The target is an aldolase from the bacterium Ahrensia sp. R2A130, and the sequence modelled here may be only one domain of it. Its sequence reads: MGQIYTTLRHRGLVVLGAVLIWATAAPASDLRAVPDGFHPVELSPNRVASATVFGALGRYLPPGPESLEGRPSFSMNVVKAGDVLRVDISAGDFLDDSVSGQELIGYIGQTDRGWKLLQLHERFICYRGAPDDRGRCP

The binder is a 92-residue minibinder, and it starts from this sequence: QDFFRLELPSTGKEIEVEGGSFEDIFEALQKTFDFEEITFEITVFERPDGSPDYARLEISIRDEDGNVYEFVVRYSAEMIKAVFSARRDSSQ

Modelled complex:
């Protein structure tokens, strides 16, 4: 018999705000919920699966603190939903005079040949104002 | 070659990581936890002259049972590139 725990230690179902344990990961429809202002990135048709998750992202990774030119900040959040990972990446403090950072939302699937990037969305963060309709900084 | 140890605060268990990149750390955590969510955050601290001094990597993991584990890792300025060497196994 499956049990769901709450702060009150009740056995069985979650007592407050009952949430399906196996549904606490985002549903498949939520894996495609990308915030406004993100634009799809056209992925290479020749991209291959990689032995590693970071290899699947490959050249699409933004610069991080290893760049001596600006010491960009870097954060990454990985959420598992079955055999798909949603990866949210934020890099900031760029040396560019108009673009201050970049955000990525990627979806990576596990295949029998390794990890493969399925979708990628990006937006740029601007030092002054907001991006235009094409995602460009002033 | 380079080895890195993450100490699990709640149990004292150590997770050995071969290498120091985000990729290496992610793979070690993936082997250790049935995770629902992992967060990495790095902050670079500067010397008074503005040069990088060290970085702090904060890691948060939520497992399938809802338990949360937090790690804090310190990297010297020399090791910052290793932390972001995310393309080590990239293939065509």

Every structure and every binding effect described here is computed from predicted models; none has been measured in the laboratory.

In the starting model, the binder lays its strand 3 along the target strand that runs from S73 to K80. The backbones of E36, I38, F40 and I42 on the binder hydrogen-bond with K80, V78, M76 and F74 on the target. Between them, the binder's E37 and T39 both hydrogen-bond to the target's N77. Helix 1 of the binder adds F22, which rests on F54 and F74, and F26, which sits against V53, F54 and V78, while E23 hydrogen-bonds to T52. Helix 2 brings F84 against P65, E66 and F74, with I80 beside it on P65. At the edges, the binder's F35 covers V78, K80 and L85, and its E46 forms a salt bridge with R71. The site is therefore mostly greasy, with a few polar and charged anchor points.

The first mutant carries R87K, in the loop after helix 2 of the binder, where R87 touches the target's L61. Predicted affinity is matched to that of the template, so R87 stays. K87 still reaches L61, and the likely reason for the tie is that lysine keeps both the positive charge and a long side chain. The pose moves a little, and E46 no longer rests against R71.

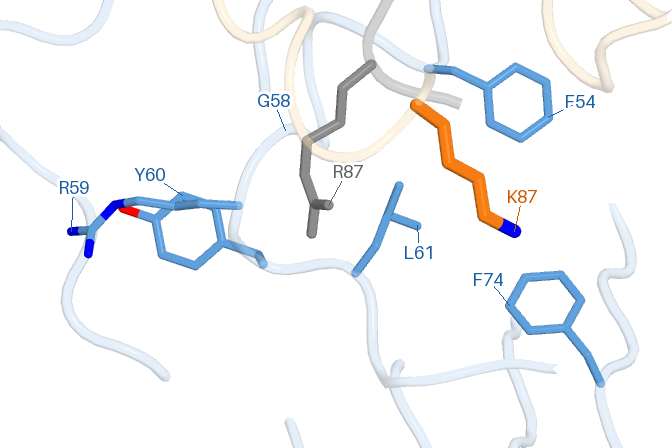
Close-up of R87K, with the old side chain in gray, the new one in orange and the target's residues, including G58, L61 and F74, in blue. Throughout, dashed lines are the polar contacts of just the one model drawn; some don't hold up in repeat predictions, and the text doesn't count them.

Next comes S91A, in the binder's C-terminal tail, at a residue with no lasting contact to the target. The mutation has a neutral predicted influence on binding, and the template is unchanged. A91 makes no lasting contact either, so little is exchanged at the site itself. The pose shifts and F40 loses its side-chain packing on M76, yet the prediction hardly responds.

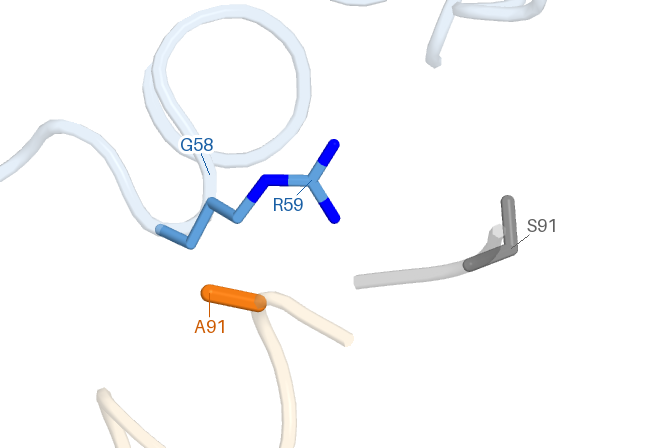
Close-up of S91A, with the old binder laid onto the new pose and the target's G58 and R59 drawn.

F26Y changes a helix 1 residue that is buried against the target's V53, F54 and V78. Bottom line on F26Y: predicted binding is unaffected, and F26 is kept. Y26 touches the same three residues, which suggests that the aromatic ring matters more here than the added hydroxyl. Elsewhere, S85 on the binder picks up a contact with E66.

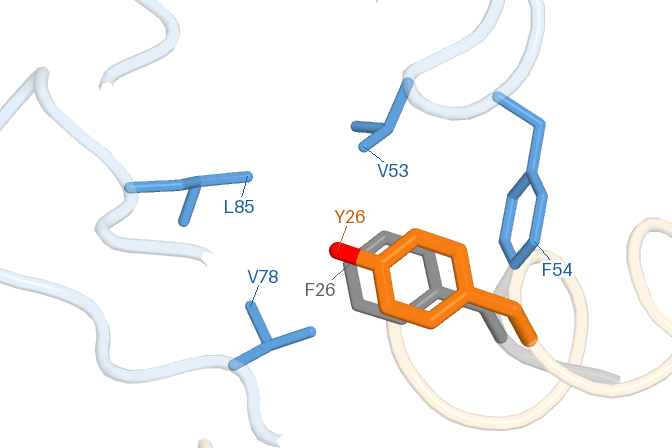
Close-up of F26Y, with the target's V53, F54, V78 and L85 drawn.

S90L puts a large greasy side chain in the C-terminal tail, where S90 only grazes the target's G55. The mutation is predicted to be neutral for binding, and S90 remains in the template. L90 finds no lasting partner on the target, so its extra bulk probably has nothing to cover. The model also gains a salt bridge between the binder's E64 and the target's K80 and loses the packing of F40 on M76, with no net effect that the prediction can resolve.

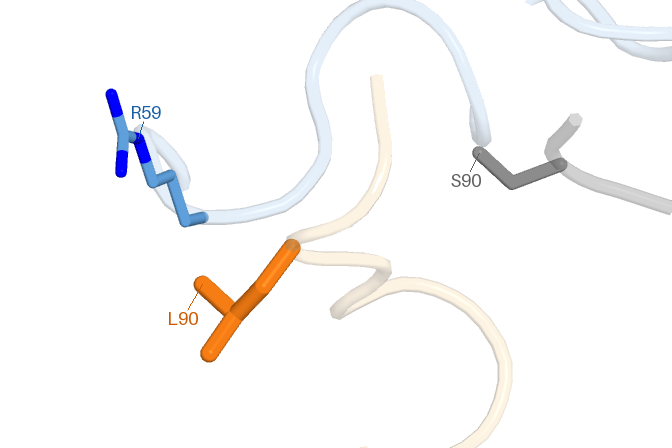
Close-up of S90L, with the old binder laid onto the new pose and the target's R59 drawn.

P52Y sits in the loop after strand 3 of the binder, at a proline that has no lasting contact in this template. Predicted affinity for the mutant matches that of the running best, and P52 stays. Y52 does come near the target's L68, but only lightly, which may be too little to register. The packing of F40 on M76 is lost here as well.

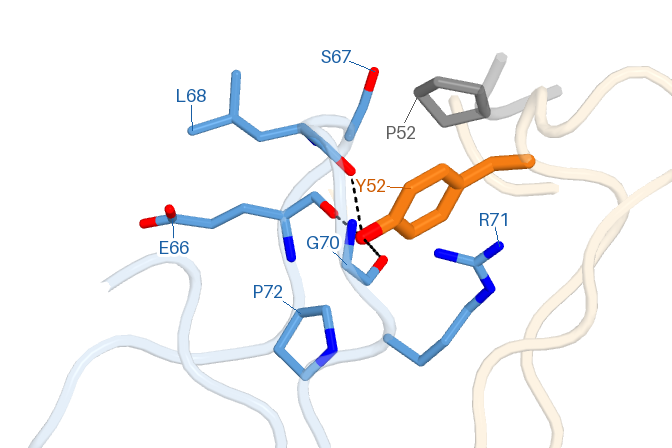
Close-up of P52Y, with target residues E66 to L68 and G70 to P72 drawn.

The next mutant combines three mutations: E27D on helix 1, E37L on strand 3 and Q92A at the C-terminus. In the template, E27 lightly touches T52, E37 hydrogen-bonds to N77 and also packs on N77 and V79, and Q92 is free of the target. Together, E27D/E37L/Q92A disfavors binding in the prediction, and the template does not change. D27 loses its touch on T52, and L37 only brushes N77, V78 and V79. A plausible reason is that leucine cannot make the polar contact with N77, though the three mutations were not separated, so the loss cannot be pinned on E37L.

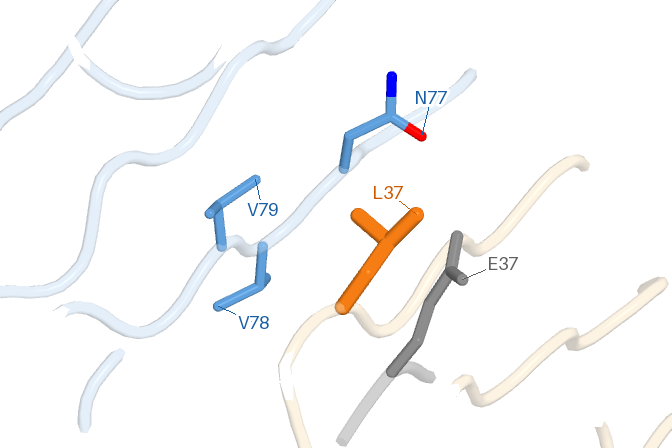
Close-up of E37L, with the target's N77, V78 and V79 drawn.

Q92N shortens the last side chain of the binder, which has no lasting contact as glutamine. Bottom line on Q92N: no predicted change in binding, so Q92 is retained. This is instructive, because N92 gains a good deal on paper: its side chain hydrogen-bonds to the backbone of V48 and G55 and packs on V48. The contacts do not explain why this brings no benefit; new contacts at the chain end evidently need not improve the prediction.

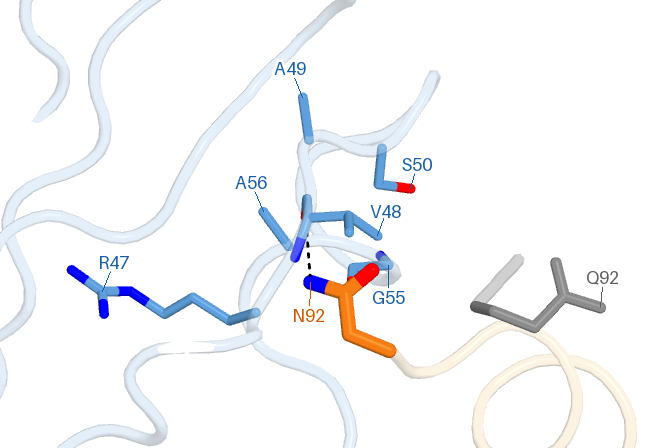
Close-up of Q92N, with the old binder laid onto the new pose and target residues including V48 and G55 drawn.

E41D, on strand 3 of the binder, keeps the negative charge but shortens the side chain that lies against the target's S75. The mutation is neutral for binding in the model, and E41 stays. D41 makes only faint contact with F74 and S75, so the packing lost here seems to carry little weight.

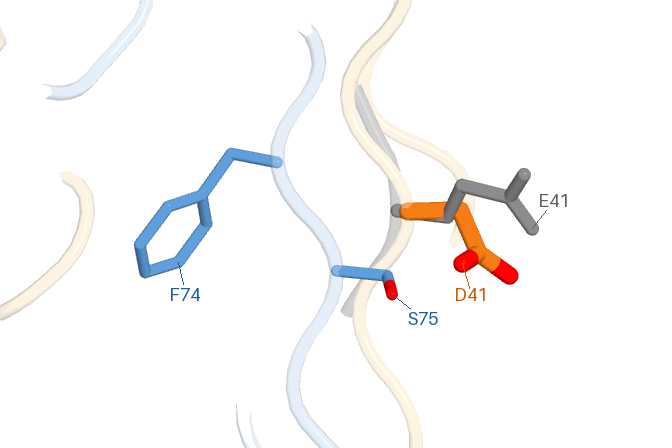
Close-up of E41D, with the old binder laid onto the new pose and the target's F74 and S75 drawn.

I80V/A86V/Q92P trims a helix 2 side chain that packs on P65, enlarges A86 in the loop that follows, and places a proline at the C-terminus. Neither A86 nor Q92 has a lasting contact with the target. The predicted affinity of this mutant is level with the template's, and none of the three mutations is carried forward. V80 only skims P65 and E66, as might be expected of a smaller side chain, while V86 and P92 stay clear of the target. The lighter contact at position 80 appears tolerable in this combination.

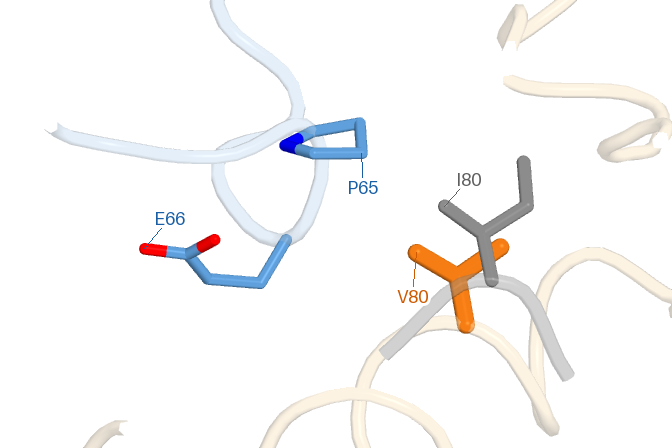
Close-up of I80V, with the target's P65 and E66 drawn.

E23V/I38V/G50A touches helix 1, strand 3 and the loop after it. In the template, E23 hydrogen-bonds to T52 and packs on T52 and F54, I38 pairs through its backbone with V78, and G50 is away from the target. The combination disfavors binding in the prediction, and the template is kept. V23 still packs on T52 and F54 but has no polar group with which to hydrogen-bond to T52, which may account for some of the loss. V38 keeps its backbone pairing and A50 stays uninvolved. New contacts appear elsewhere, including a salt bridge from E64 to K80, but they do not rescue the mutant.

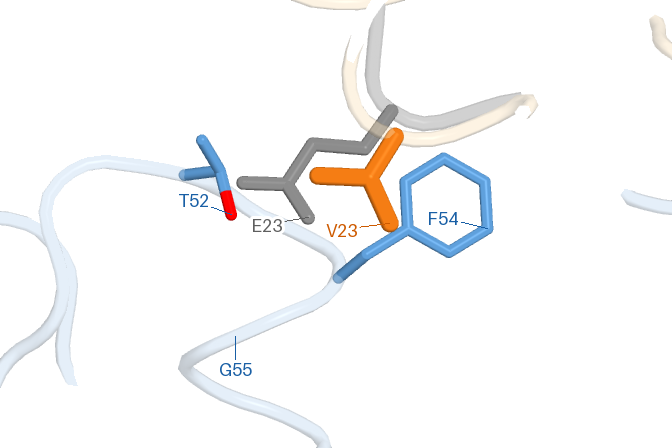
Close-up of E23V, with the target's T52, F54 and G55 drawn.

E37L returns in a new combination, E37L/F84I/A86V. Here F84 is the helix 2 aromatic that packs on P65, E66 and F74, and A86 again has no lasting contact. Bottom line on the trio: much poorer predicted binding, and the template stands. L37 loses the hydrogen bond to N77 and merely brushes V78 and V79, and I84 no longer reaches the target at all. I80 and R87 also let go of P65 and L61, so most of the helix 2 side of the interface comes away. Isoleucine is smaller than phenylalanine and lacks its ring, which may be why it fails to hold this patch, but the shares of the three mutations are not known.

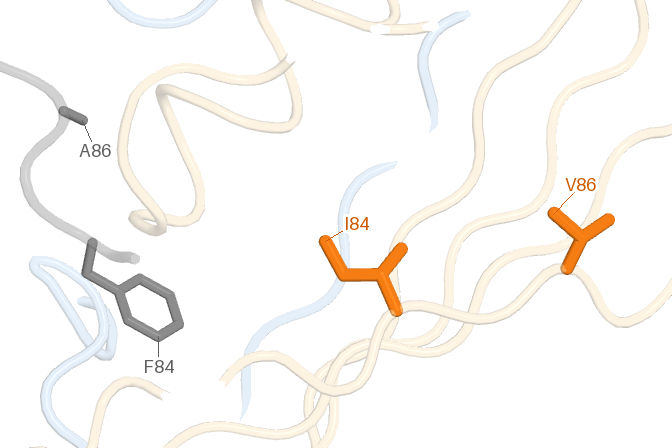
Close-up of F84I and A86V, with the old binder laid onto the new pose; no target residue is close enough to be drawn.

V83L adds one carbon to a helix 2 residue that makes no lasting contact with the target. On its own, the mutation is predicted to be favorable for binding, and L83 enters the template. L83 does not touch the target either, so any benefit must be indirect. The pose shifts: E27 now packs on T52, while E23 loses its packing there and I42 and I80 both leave P65. That balance does not explain the gain.

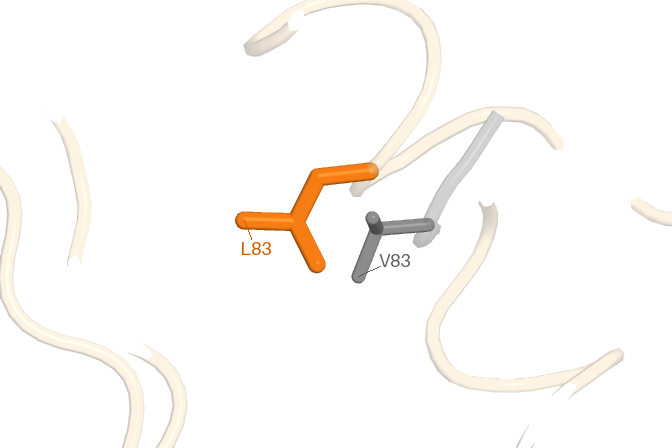
Close-up of V83L; no target residue is close enough to be drawn.

F22L/I42L/S51T is built on the template with L83. It changes F22 on helix 1, which packs on F54 and F74, I42 on strand 3, which packs on F74 and pairs with its backbone, and S51 in the next loop, which is free of the target. Predicted affinity increases relative to the running best, and all three mutations are carried forward. L22 and L42 keep the contacts of the residues they replace, so leucine is evidently greasy enough for both places. The binder also settles onto new ground, with V44 and A77 reaching L68 and I80 reaching S67. Which mutation drives the gain cannot be told.

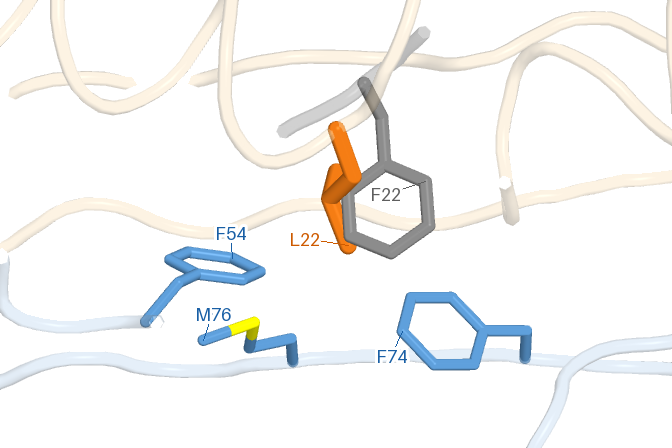
Close-up of F22L, with the target's F54, F74 and M76 drawn.

E16V removes a charge from strand 2 of the binder, well away from the target. It has a neutral predicted influence on binding, and E16 is kept. Neither side chain makes a lasting contact, which fits the lack of effect.

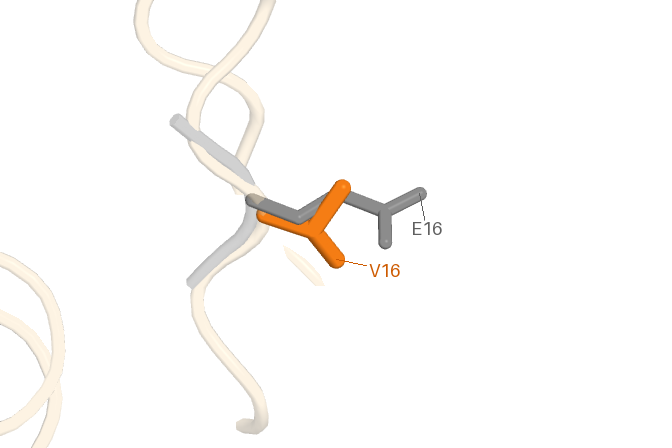
Close-up of E16V; no target residue is close enough to be drawn.

L42F tests an aromatic at one of the newly adopted positions, where L42 packs on the target's F74. Bottom line on L42F: predicted binding is unaffected, and L42 remains. F42 keeps both the packing and the backbone pairing with F74, and I80 regains P65. Either greasy side chain seems to satisfy this spot.

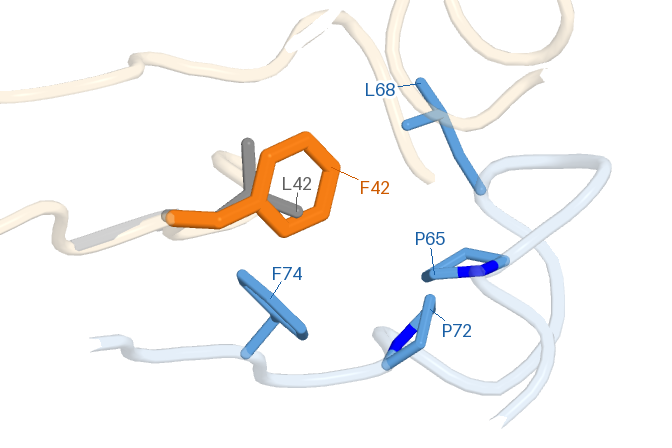
Close-up of L42F, with the target's P65, L68, P72 and F74 drawn.

A77V enlarges a small helix 2 residue that packs on L68. The mutation is predicted to be neutral for binding, and A77 stays. The larger V77 actually touches L68 less firmly after the pose shifts, so added bulk does not guarantee added contact.

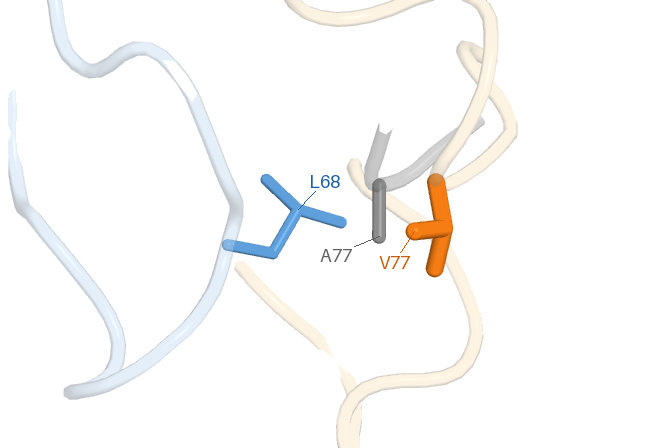
Close-up of A77V, with the target's L68 drawn.

E14T/P52I/S85K changes strand 2, the loop after strand 3, and helix 2's neighboring loop. In the current template P52 packs on L68, while E14 and S85 have no lasting contact. The predicted affinity of the mutant matches the template's, and nothing is carried forward. I52 gives up L68 for a light touch on G70, and V44 and A77 leave L68 too, while I80 leaves S67. That so much can be lost around L68 without a predicted penalty suggests that these contacts are not decisive.

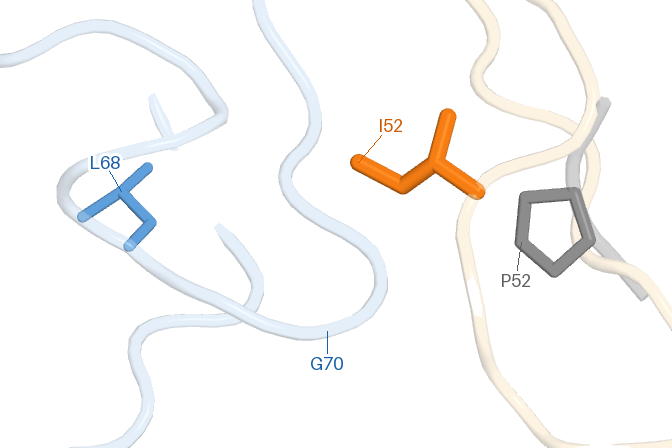
Close-up of P52I, with the target's L68 and G70 drawn.

F26V/F40Y/P52M changes two aromatics in the interface and the proline beside it. F26 covers V53, F54 and V78, F40 packs on M76 and pairs with its backbone, and P52 rests on L68. Together these mutations strongly disfavor binding in the prediction, and the template is retained. V26 keeps F54 but loses V53 and V78, as a smaller side chain might. Y40 holds M76 and adds F54, and M52 moves to P65. L22 also loses F74, and E23 loses F54. The loss of the ring at position 26 is a reasonable suspect, but the mutations were not tested apart.

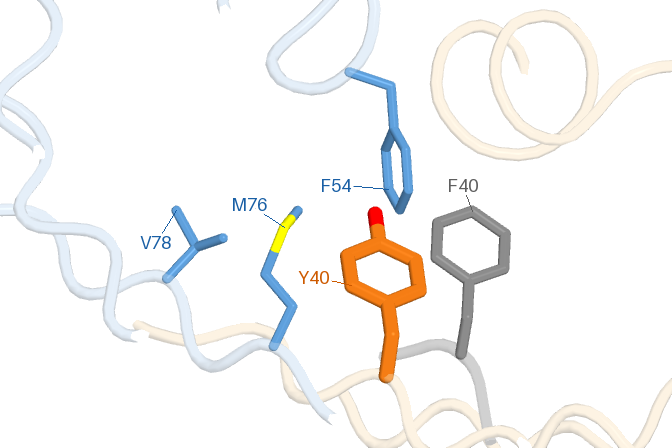
Close-up of F40Y, with the target's F54, M76 and V78 drawn.

The best design overall is therefore the one carrying F22L, I42L, S51T and V83L, predicted to bind far better than the starting design, in a pose the model holds with confidence: QDFFRLELPSTGKEIEVEGGSLEDIFEALQKTFDFEEITFELTVFERPDGTPDYARLEISIRDEDGNVYEFVVRYSAEMIKALFSARRDSSQ

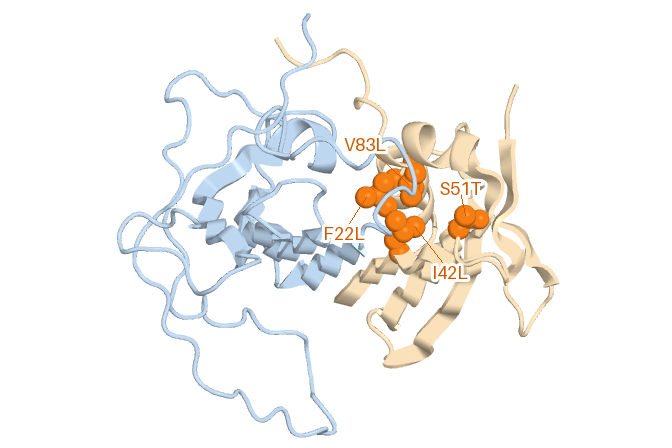
The whole final complex, with the target in pale blue, the binder in pale orange and the side chains that differ from the start as orange spheres.

What this target wants, as far as the predictions go, is a strand laid along F74 to K80 with greasy side chains on either side of it. Position 26 favors an aromatic, since phenylalanine and tyrosine score alike and the one mutant with valine there fares much worse, though in company. Positions 22 and 42 accept leucine, and 42 takes phenylalanine equally well. Position 84 is best left as phenylalanine against P65 and F74, with the caution that its only replacement came alongside others. Polar side chains suit positions 23 and 37, facing T52 and N77; every mutant that puts a greasy residue there is predicted to be worse, but never as a single change. E46 opposite R71 is a sensible charge match that no mutation tests directly.

The predictions give little reason to spend effort on the C-terminal tail, on position 52 or on more bulk at position 77, where changes mostly leave binding level even when contacts come or go. V83L is the reminder that a residue without any contact can still matter, probably through the way the binder sits.